Researcher: The target is an ANTAR domain-containing protein from a Clostridiaceae bacterium.

Target sequence: MRQLIVAFNDQQAAGTIRQVLLRHGLPVASACQSGAQVLQQASLTDGGVVICPYRLVDMTARELLHLLSDSFDLLLLVPPRQQGMLVDPGLYALTWPAQSQQLVQAARQLLETRQLNLGRQPTHAARTPQEQKVIEQAKYLLMNRRHCSEDEAHRMLQQKSMALGLRLAETALLLIDPDRAAAIEKDRRTR

Starting minibinder: MSEKDRERREAAEALLAFVDKIQASGALGGLSPKMASLYDAIKEAIEAGDYERAEDLSYELLLNLLYYILAYGLDEFSREAAELFRRFRRIYYR

Computed backbone of the complex, before any changes:
């Protein structure tokens, strides 16, 4: 069973997030205060979702995701004063604090996404330069078609990736070349 | 007819109904030639009882629709499209 691991440098912040998630019936294995503690708890869990800020006392969220097994996804919580900053294009991000339901919805979708996509490649496989180009091309297309900023385009891709249960690069490919995305998915389904 | 074949047919029919709904709304300026061809091929596959083919074609049509929903901001259809997408993936992986 996939579970949530909450990590914040401040123990009260981690506890608050944990209580919000538990109040809405989501499975929280632990509330941690460092990346090292997250890795220890993750070794005891059959996959899940880590919820954390970009910087923990001992590592960044990107570094933590690289050390986690492929069975873990990461939900990045970004404070409002950093909302316009592109912290890491490969991470699913949510502005926090916000309404509790937004946090609950994002966490639930990530937990359920892995269950729906059994047998697909891990979401957090190393990103190639080609995948980064596809993501940038998709953001550019959205900016032009939706008349939005790069940050808004990035958020749209992230939200759709979570809703569809796809990697960010896969969602981006769907946008810039849907026929190729369909062919790749068809090959994956037949294996 | 197996349970999986019934699920395939029902999902394909739900997708065709969804396409009809979008077209009736006027939100899409018309199906691309590829999407129109897929739509017709799905109908033919269902009539022929080829539900595996109907599923494969439906999945391809849905991915092309998701492009338009994302690119043109057809947000009122996003939830139903995502539900259909997850429905087809569930059928395949079961």

Modeller: All structures and outcomes here are computed, and none has been measured in an experiment.

Researcher: What does R89W, in the binder's fourth helix, do?

Modeller: It comes out behind the starting design in the prediction. The swap trades a positive side chain for a bulky aromatic one, but neither design docks reliably, so contacts cannot explain the difference.

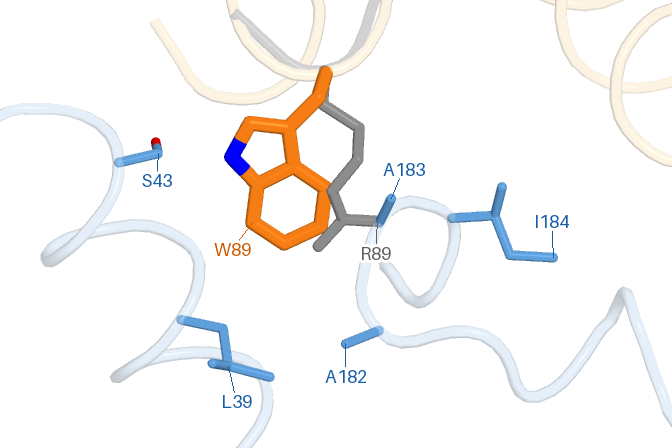
R89W in an overlay near target L39, S43 and A182, with the old side chain gray, the new one orange and target residues blue. Only one of the repeated predictions is pictured each time, with dashes for its possible hydrogen bonds; some don't hold up in repeat predictions, and the text doesn't count them.

Researcher: And R89M at the same position?

Modeller: This candidate is also inferior to the start by the score. Flexible, nonpolar methionine leaves the binder's placement uncertain, so arginine stays.

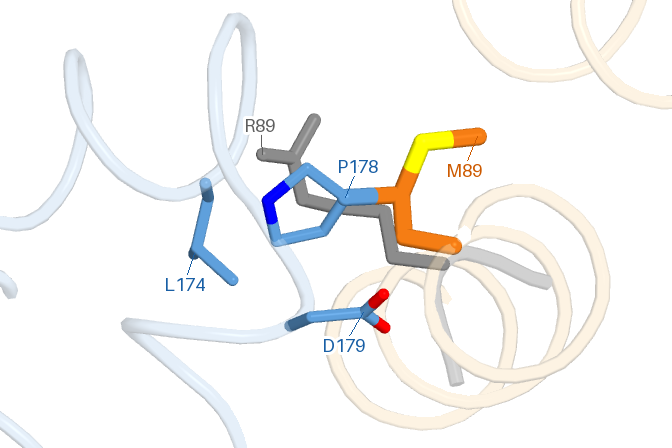
R89M in an overlay with target L174, P178 and D179.

Researcher: What about Y59H, in the binder's third helix?

Modeller: Predicted affinity is essentially unchanged. With the smaller histidine ring there is still no dependable pose to interpret, and the start remains the best design so far.

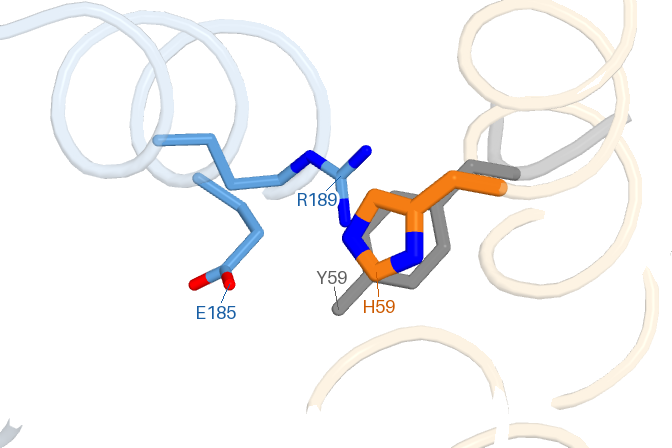
Y59H beside target E185 and R189.

Researcher: How does L63Y, one turn along that helix, fare?

Modeller: The modelled interface improves greatly. The binder now takes a definite position, with Y63 lying against target L174, P178, A181, A182 and E185. That patch is mostly nonpolar, and its small alanines probably leave room for a broad ring to cover more surface than leucine can. L63Y is carried forward.

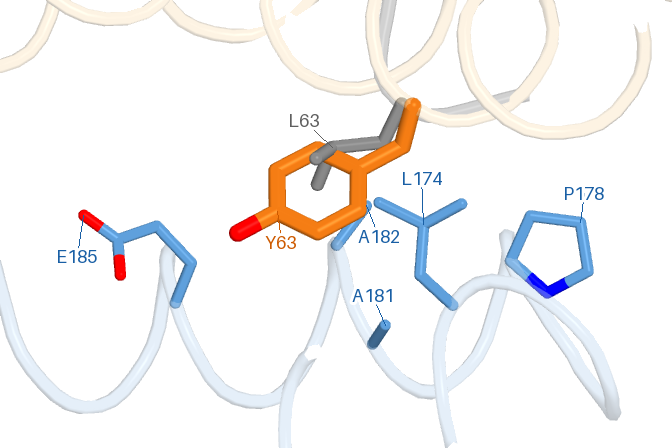
L63Y among target L174, P178, A181, A182 and E185.

Researcher: On that design, what follows from K34E in helix 2 together with L66F in helix 3?

Modeller: The candidate is far less likely to bind, by the model. Before, binder K34 forms a salt bridge with target D179, and binder L66 rests against target L164 and L174. Afterwards there is no reliable pose. Glutamate could repel D179 and phenylalanine could crowd the leucines, but the effects cannot be separated.

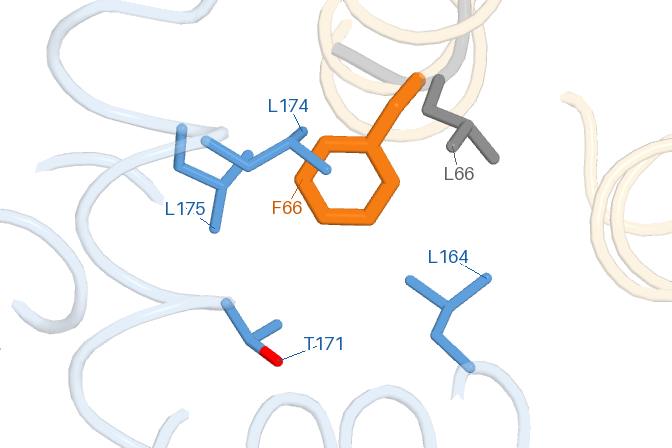
L66F overlaid on the earlier pose, near target L164, L174 and L175.

Researcher: What if the only swap is K34Y?

Modeller: Predicted affinity decreases sharply, and the docking again becomes uncertain. Neutral tyrosine cannot replace lysine's salt bridge to target D179, which suggests that a positive charge here helps hold the binder in place. K34 stays.

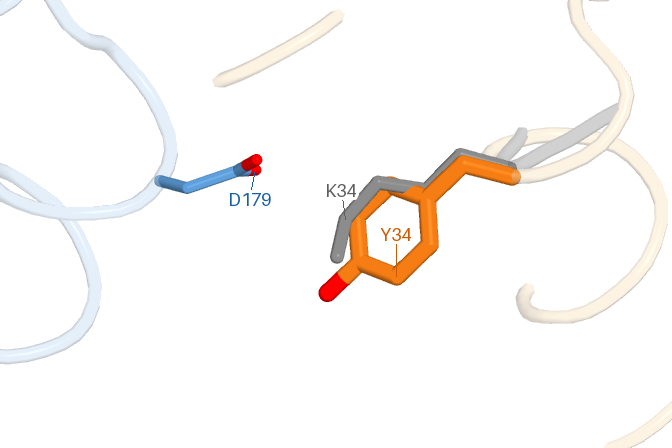
K34Y overlaid on the earlier pose, beside target D179.

Researcher: How about Y67N in helix 3 with F85Q in helix 4?

Modeller: The pair comes out far behind in the prediction. Binder Y67 lies against target L175 and P178; asparagine keeps the P178 contact and hydrogen bonds to the backbone of L174 and L175. Binder F85 covers target L164 and L166, whereas glutamine only grazes L164. Losing aromatic cover on these leucines probably outweighs the new polar contacts, though neither swap is isolated.

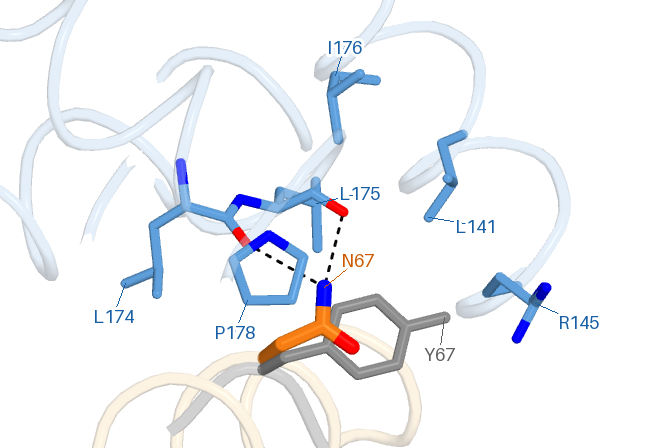
Y67N with target R145, L174, L175 and P178.

Researcher: What does E60D do in helix 3?

Modeller: Predicted affinity increases. Glutamate only brushes target A182, while aspartate forms a salt bridge with target K186. The charge is the same, so the shorter side chain presumably positions it better. Binder Y59 also settles against K186, and binder R86 gains contact with target Q109. E60D joins L63Y in the best design so far.

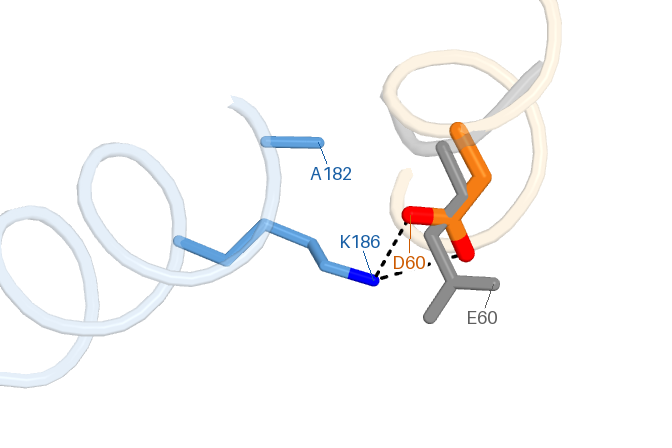
E60D near target A182 and K186.

Researcher: Back in helix 2, what happens with K34R?

Modeller: The two designs are about level by the score. Arginine makes the same salt bridge to target D179 as lysine, consistent with charge mattering more here than exact shape. Elsewhere, binder N64 gains contact with target P178 and binder R89 leaves target L116. Lysine is retained.

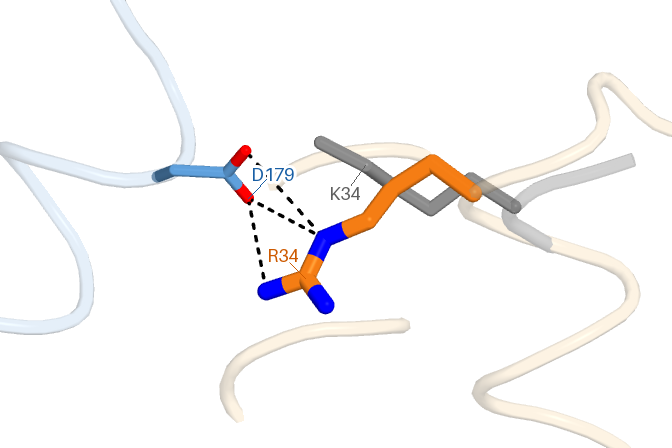
K34R beside target D179.

Researcher: And D56W with Y63M, both in helix 3?

Modeller: The modelled interface deteriorates badly. Tryptophan lies against target K186 and T190 but gives up the salt bridge that binder D56 makes with K186. Methionine reaches most of the tyrosine's patch yet misses target P178. Either the lost charge pair or the lost ring could be responsible, and both may contribute.

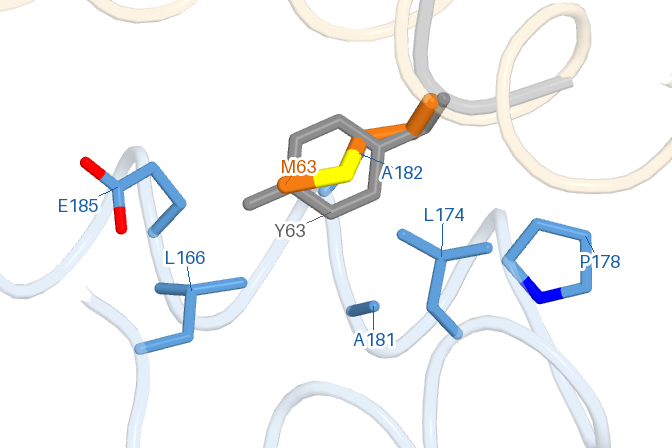
Y63M among target L174, P178, A181, A182 and E185.

Researcher: What comes of D60L with Y72S, also in helix 3?

Modeller: This candidate is much inferior by the score. Leucine loses the salt bridge to target K186 and scarcely reaches target A182. Binder Y72 leans on target R145 and hydrogen bonds to it, while serine makes no lasting contact. Binder D75 gains a salt bridge to target R146, apparently too little to offset the combined losses.

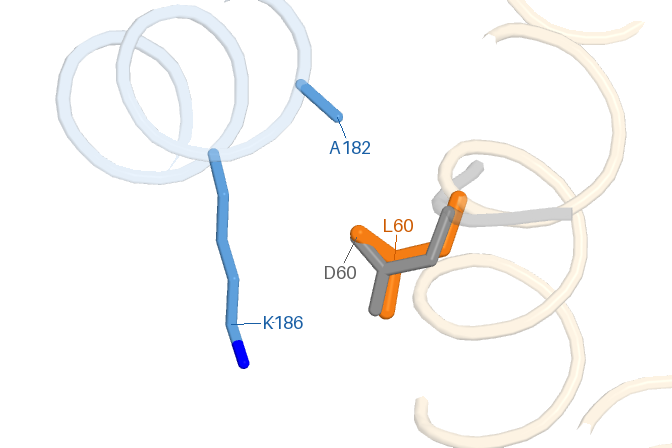
D60L near target A182 and K186.

Researcher: What about Y72D in helix 3 with A82D in helix 4?

Modeller: The design is more likely to bind, by the model. Binder D72 replaces the tyrosine's contacts with a salt bridge to target R145. Binder D82 keeps alanine's contact with target A163, adds target L164 and pairs with target K160. Binder D75 also bridges to target R146. Acidic side chains seem to suit this basic region, although neither swap can take the credit alone. Both are carried forward.

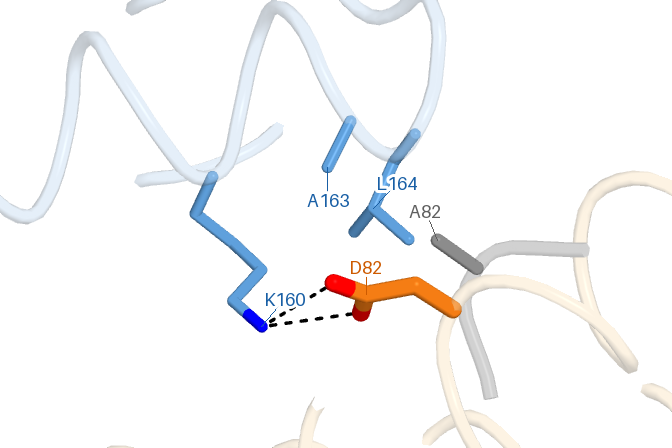
A82D with target K160, A163 and L164.

Researcher: How does L66M compare with that design?

Modeller: It comes out behind in the prediction. Methionine keeps leucine's contacts with target L164 and L174 and also reaches target K160, but binder Y63 loses target P178. Branched leucine may support the neighbouring packing better than a longer, more flexible chain. Touching more of the target need not mean fitting it better.

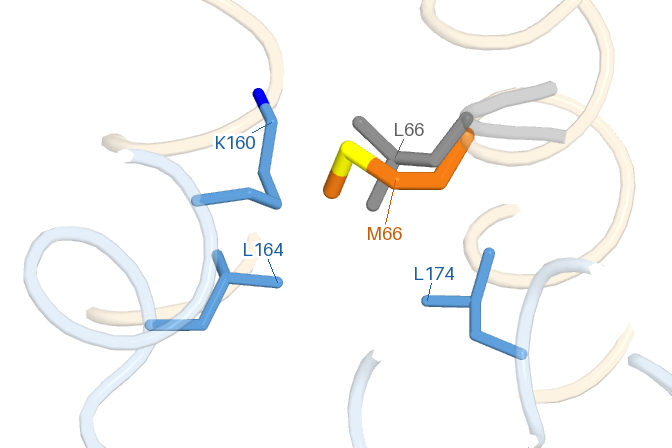
L66M among target K160, L164 and L174.

Researcher: What is the effect of E55L in helix 3 with F85M in helix 4?

Modeller: Predicted affinity decreases. Binder E55 has a salt bridge with target R189, whereas leucine finds no stable partner. Methionine at binder position 85 holds target L164 but lets go of target L166. Binder Y63 and L66 lose some packing too. With a charge pair and an aromatic ring removed together, the cost cannot be assigned to either.

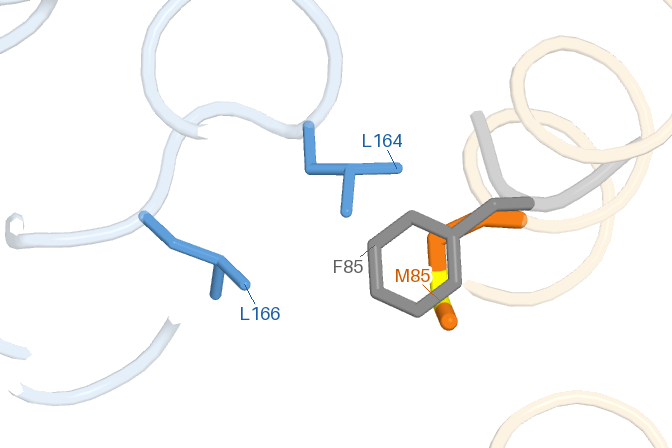
F85M beside target L164 and L166.

Researcher: And R89Y with Y93W, near the end of helix 4?

Modeller: The modelled interface deteriorates. Binder R89 hydrogen bonds to target N117 and the G165 backbone and pairs with target E185, despite the nearby positive charge of target R188. Tyrosine trades all that for contact with target L116. Binder Y93 lies along target L116, N117 and L118, while tryptophan merely skims L116. Either loss could explain the result.

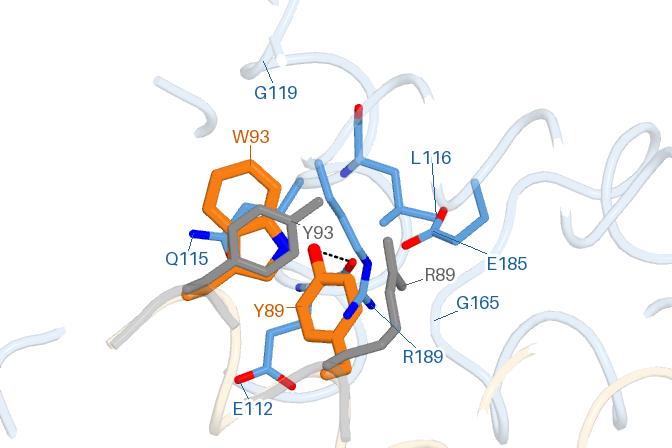
R89Y and Y93W with target residues including L116, G165 and E185.

Researcher: What does Y63L, restoring the original residue, do in the best design so far?

Modeller: Predicted affinity decreases steeply. Leucine still touches target L174, A181 and A182 but misses P178 and E185. Binder Y59 also loses target K186, and binder R89 loses its hydrogen bond to target N117. This single swap supports the idea that the ring's reach matters even with the added aspartates present. Y63 stays.

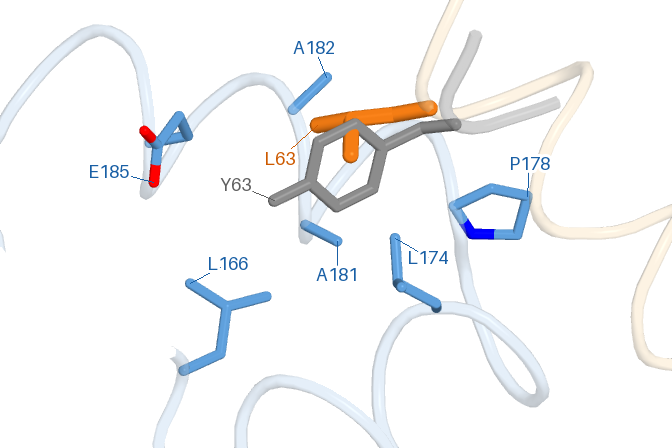
Y63L among target L174, P178, A181, A182 and E185.

Researcher: How does A71R, in helix 3, turn out?

Modeller: It is about as likely to bind, by the model. Alanine makes only glancing contacts, while arginine lies against target L141 and R145, bringing like charges together. The links from binder Y67 to target R145 and from binder D75 to target R146 disappear. The gains and losses may cancel, and the swap is not kept.

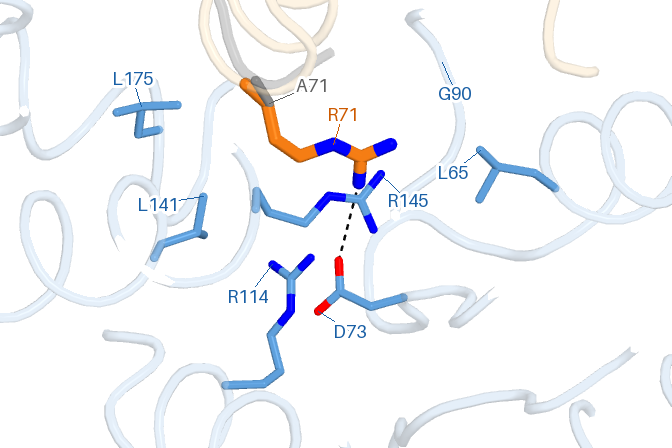
A71R in an overlay with target L141, R145 and L175.

Researcher: What about D60N combined with L66M?

Modeller: The candidate is inferior by the score. Neutral asparagine turns the salt bridge with target K186 into a hydrogen bond, and binder D56 loses its own bridge to that lysine. Methionine still meets target L164 and L174. Because L66M is unfavorable alone, this pair does not establish what D60N costs.

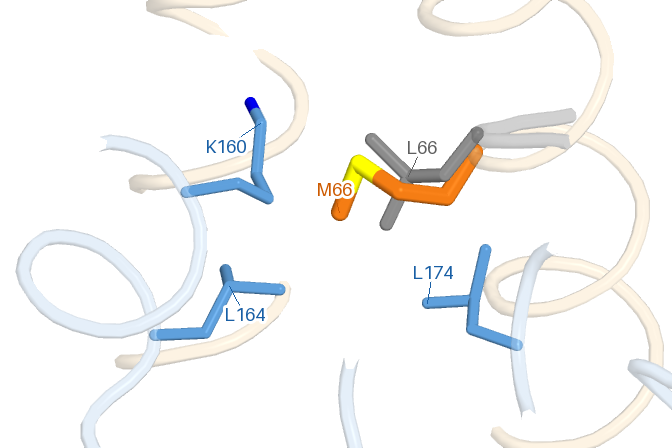
L66M near target K160, L164 and L174.

Researcher: Which design is best overall?

Modeller: The one carrying E60D, L63Y, Y72D and A82D. It comes out far ahead of the start in the prediction, with a confidently modelled interface.

Its sequence: MSEKDRERREAAEALLAFVDKIQASGALGGLSPKMASLYDAIKEAIEAGDYERAEDLSYDLLYNLLYYILADGLDEFSREADELFRRFRRIYYR

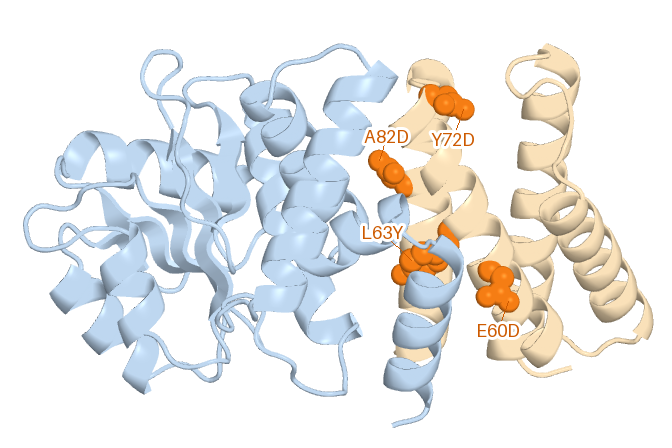
The whole complex, with the target pale blue, the binder pale orange and the side chains changed by E60D, L63Y, Y72D and A82D as orange spheres.

Researcher: What does this target want from a binder?

Modeller: The predictions favor a nonpolar centre on binder helices 3 and 4, surrounded by complementary charges. The clearest preference is tyrosine at binder position 63, spanning the target patch from L174 through P178 to E185. Beside it, leucine is favored over methionine at binder position 66. Binder Y67 and F85 cover further target leucines, though the case for those rings rests on paired swaps.

Around that centre, the predictions favor lysine or arginine at binder position 34, facing target D179, and aspartate at 60, facing target K186. Paired swaps also support acids at binder positions 55, 56, 72 and 82, opposite target R189, K186, R145 and K160 respectively, and keeping binder R89 and Y93 by the target loop around N117.

By the model, the things to avoid are removing those charge pairs, replacing the central rings with smaller or more flexible side chains, and adding bulk that gains a contact while disturbing its neighbours.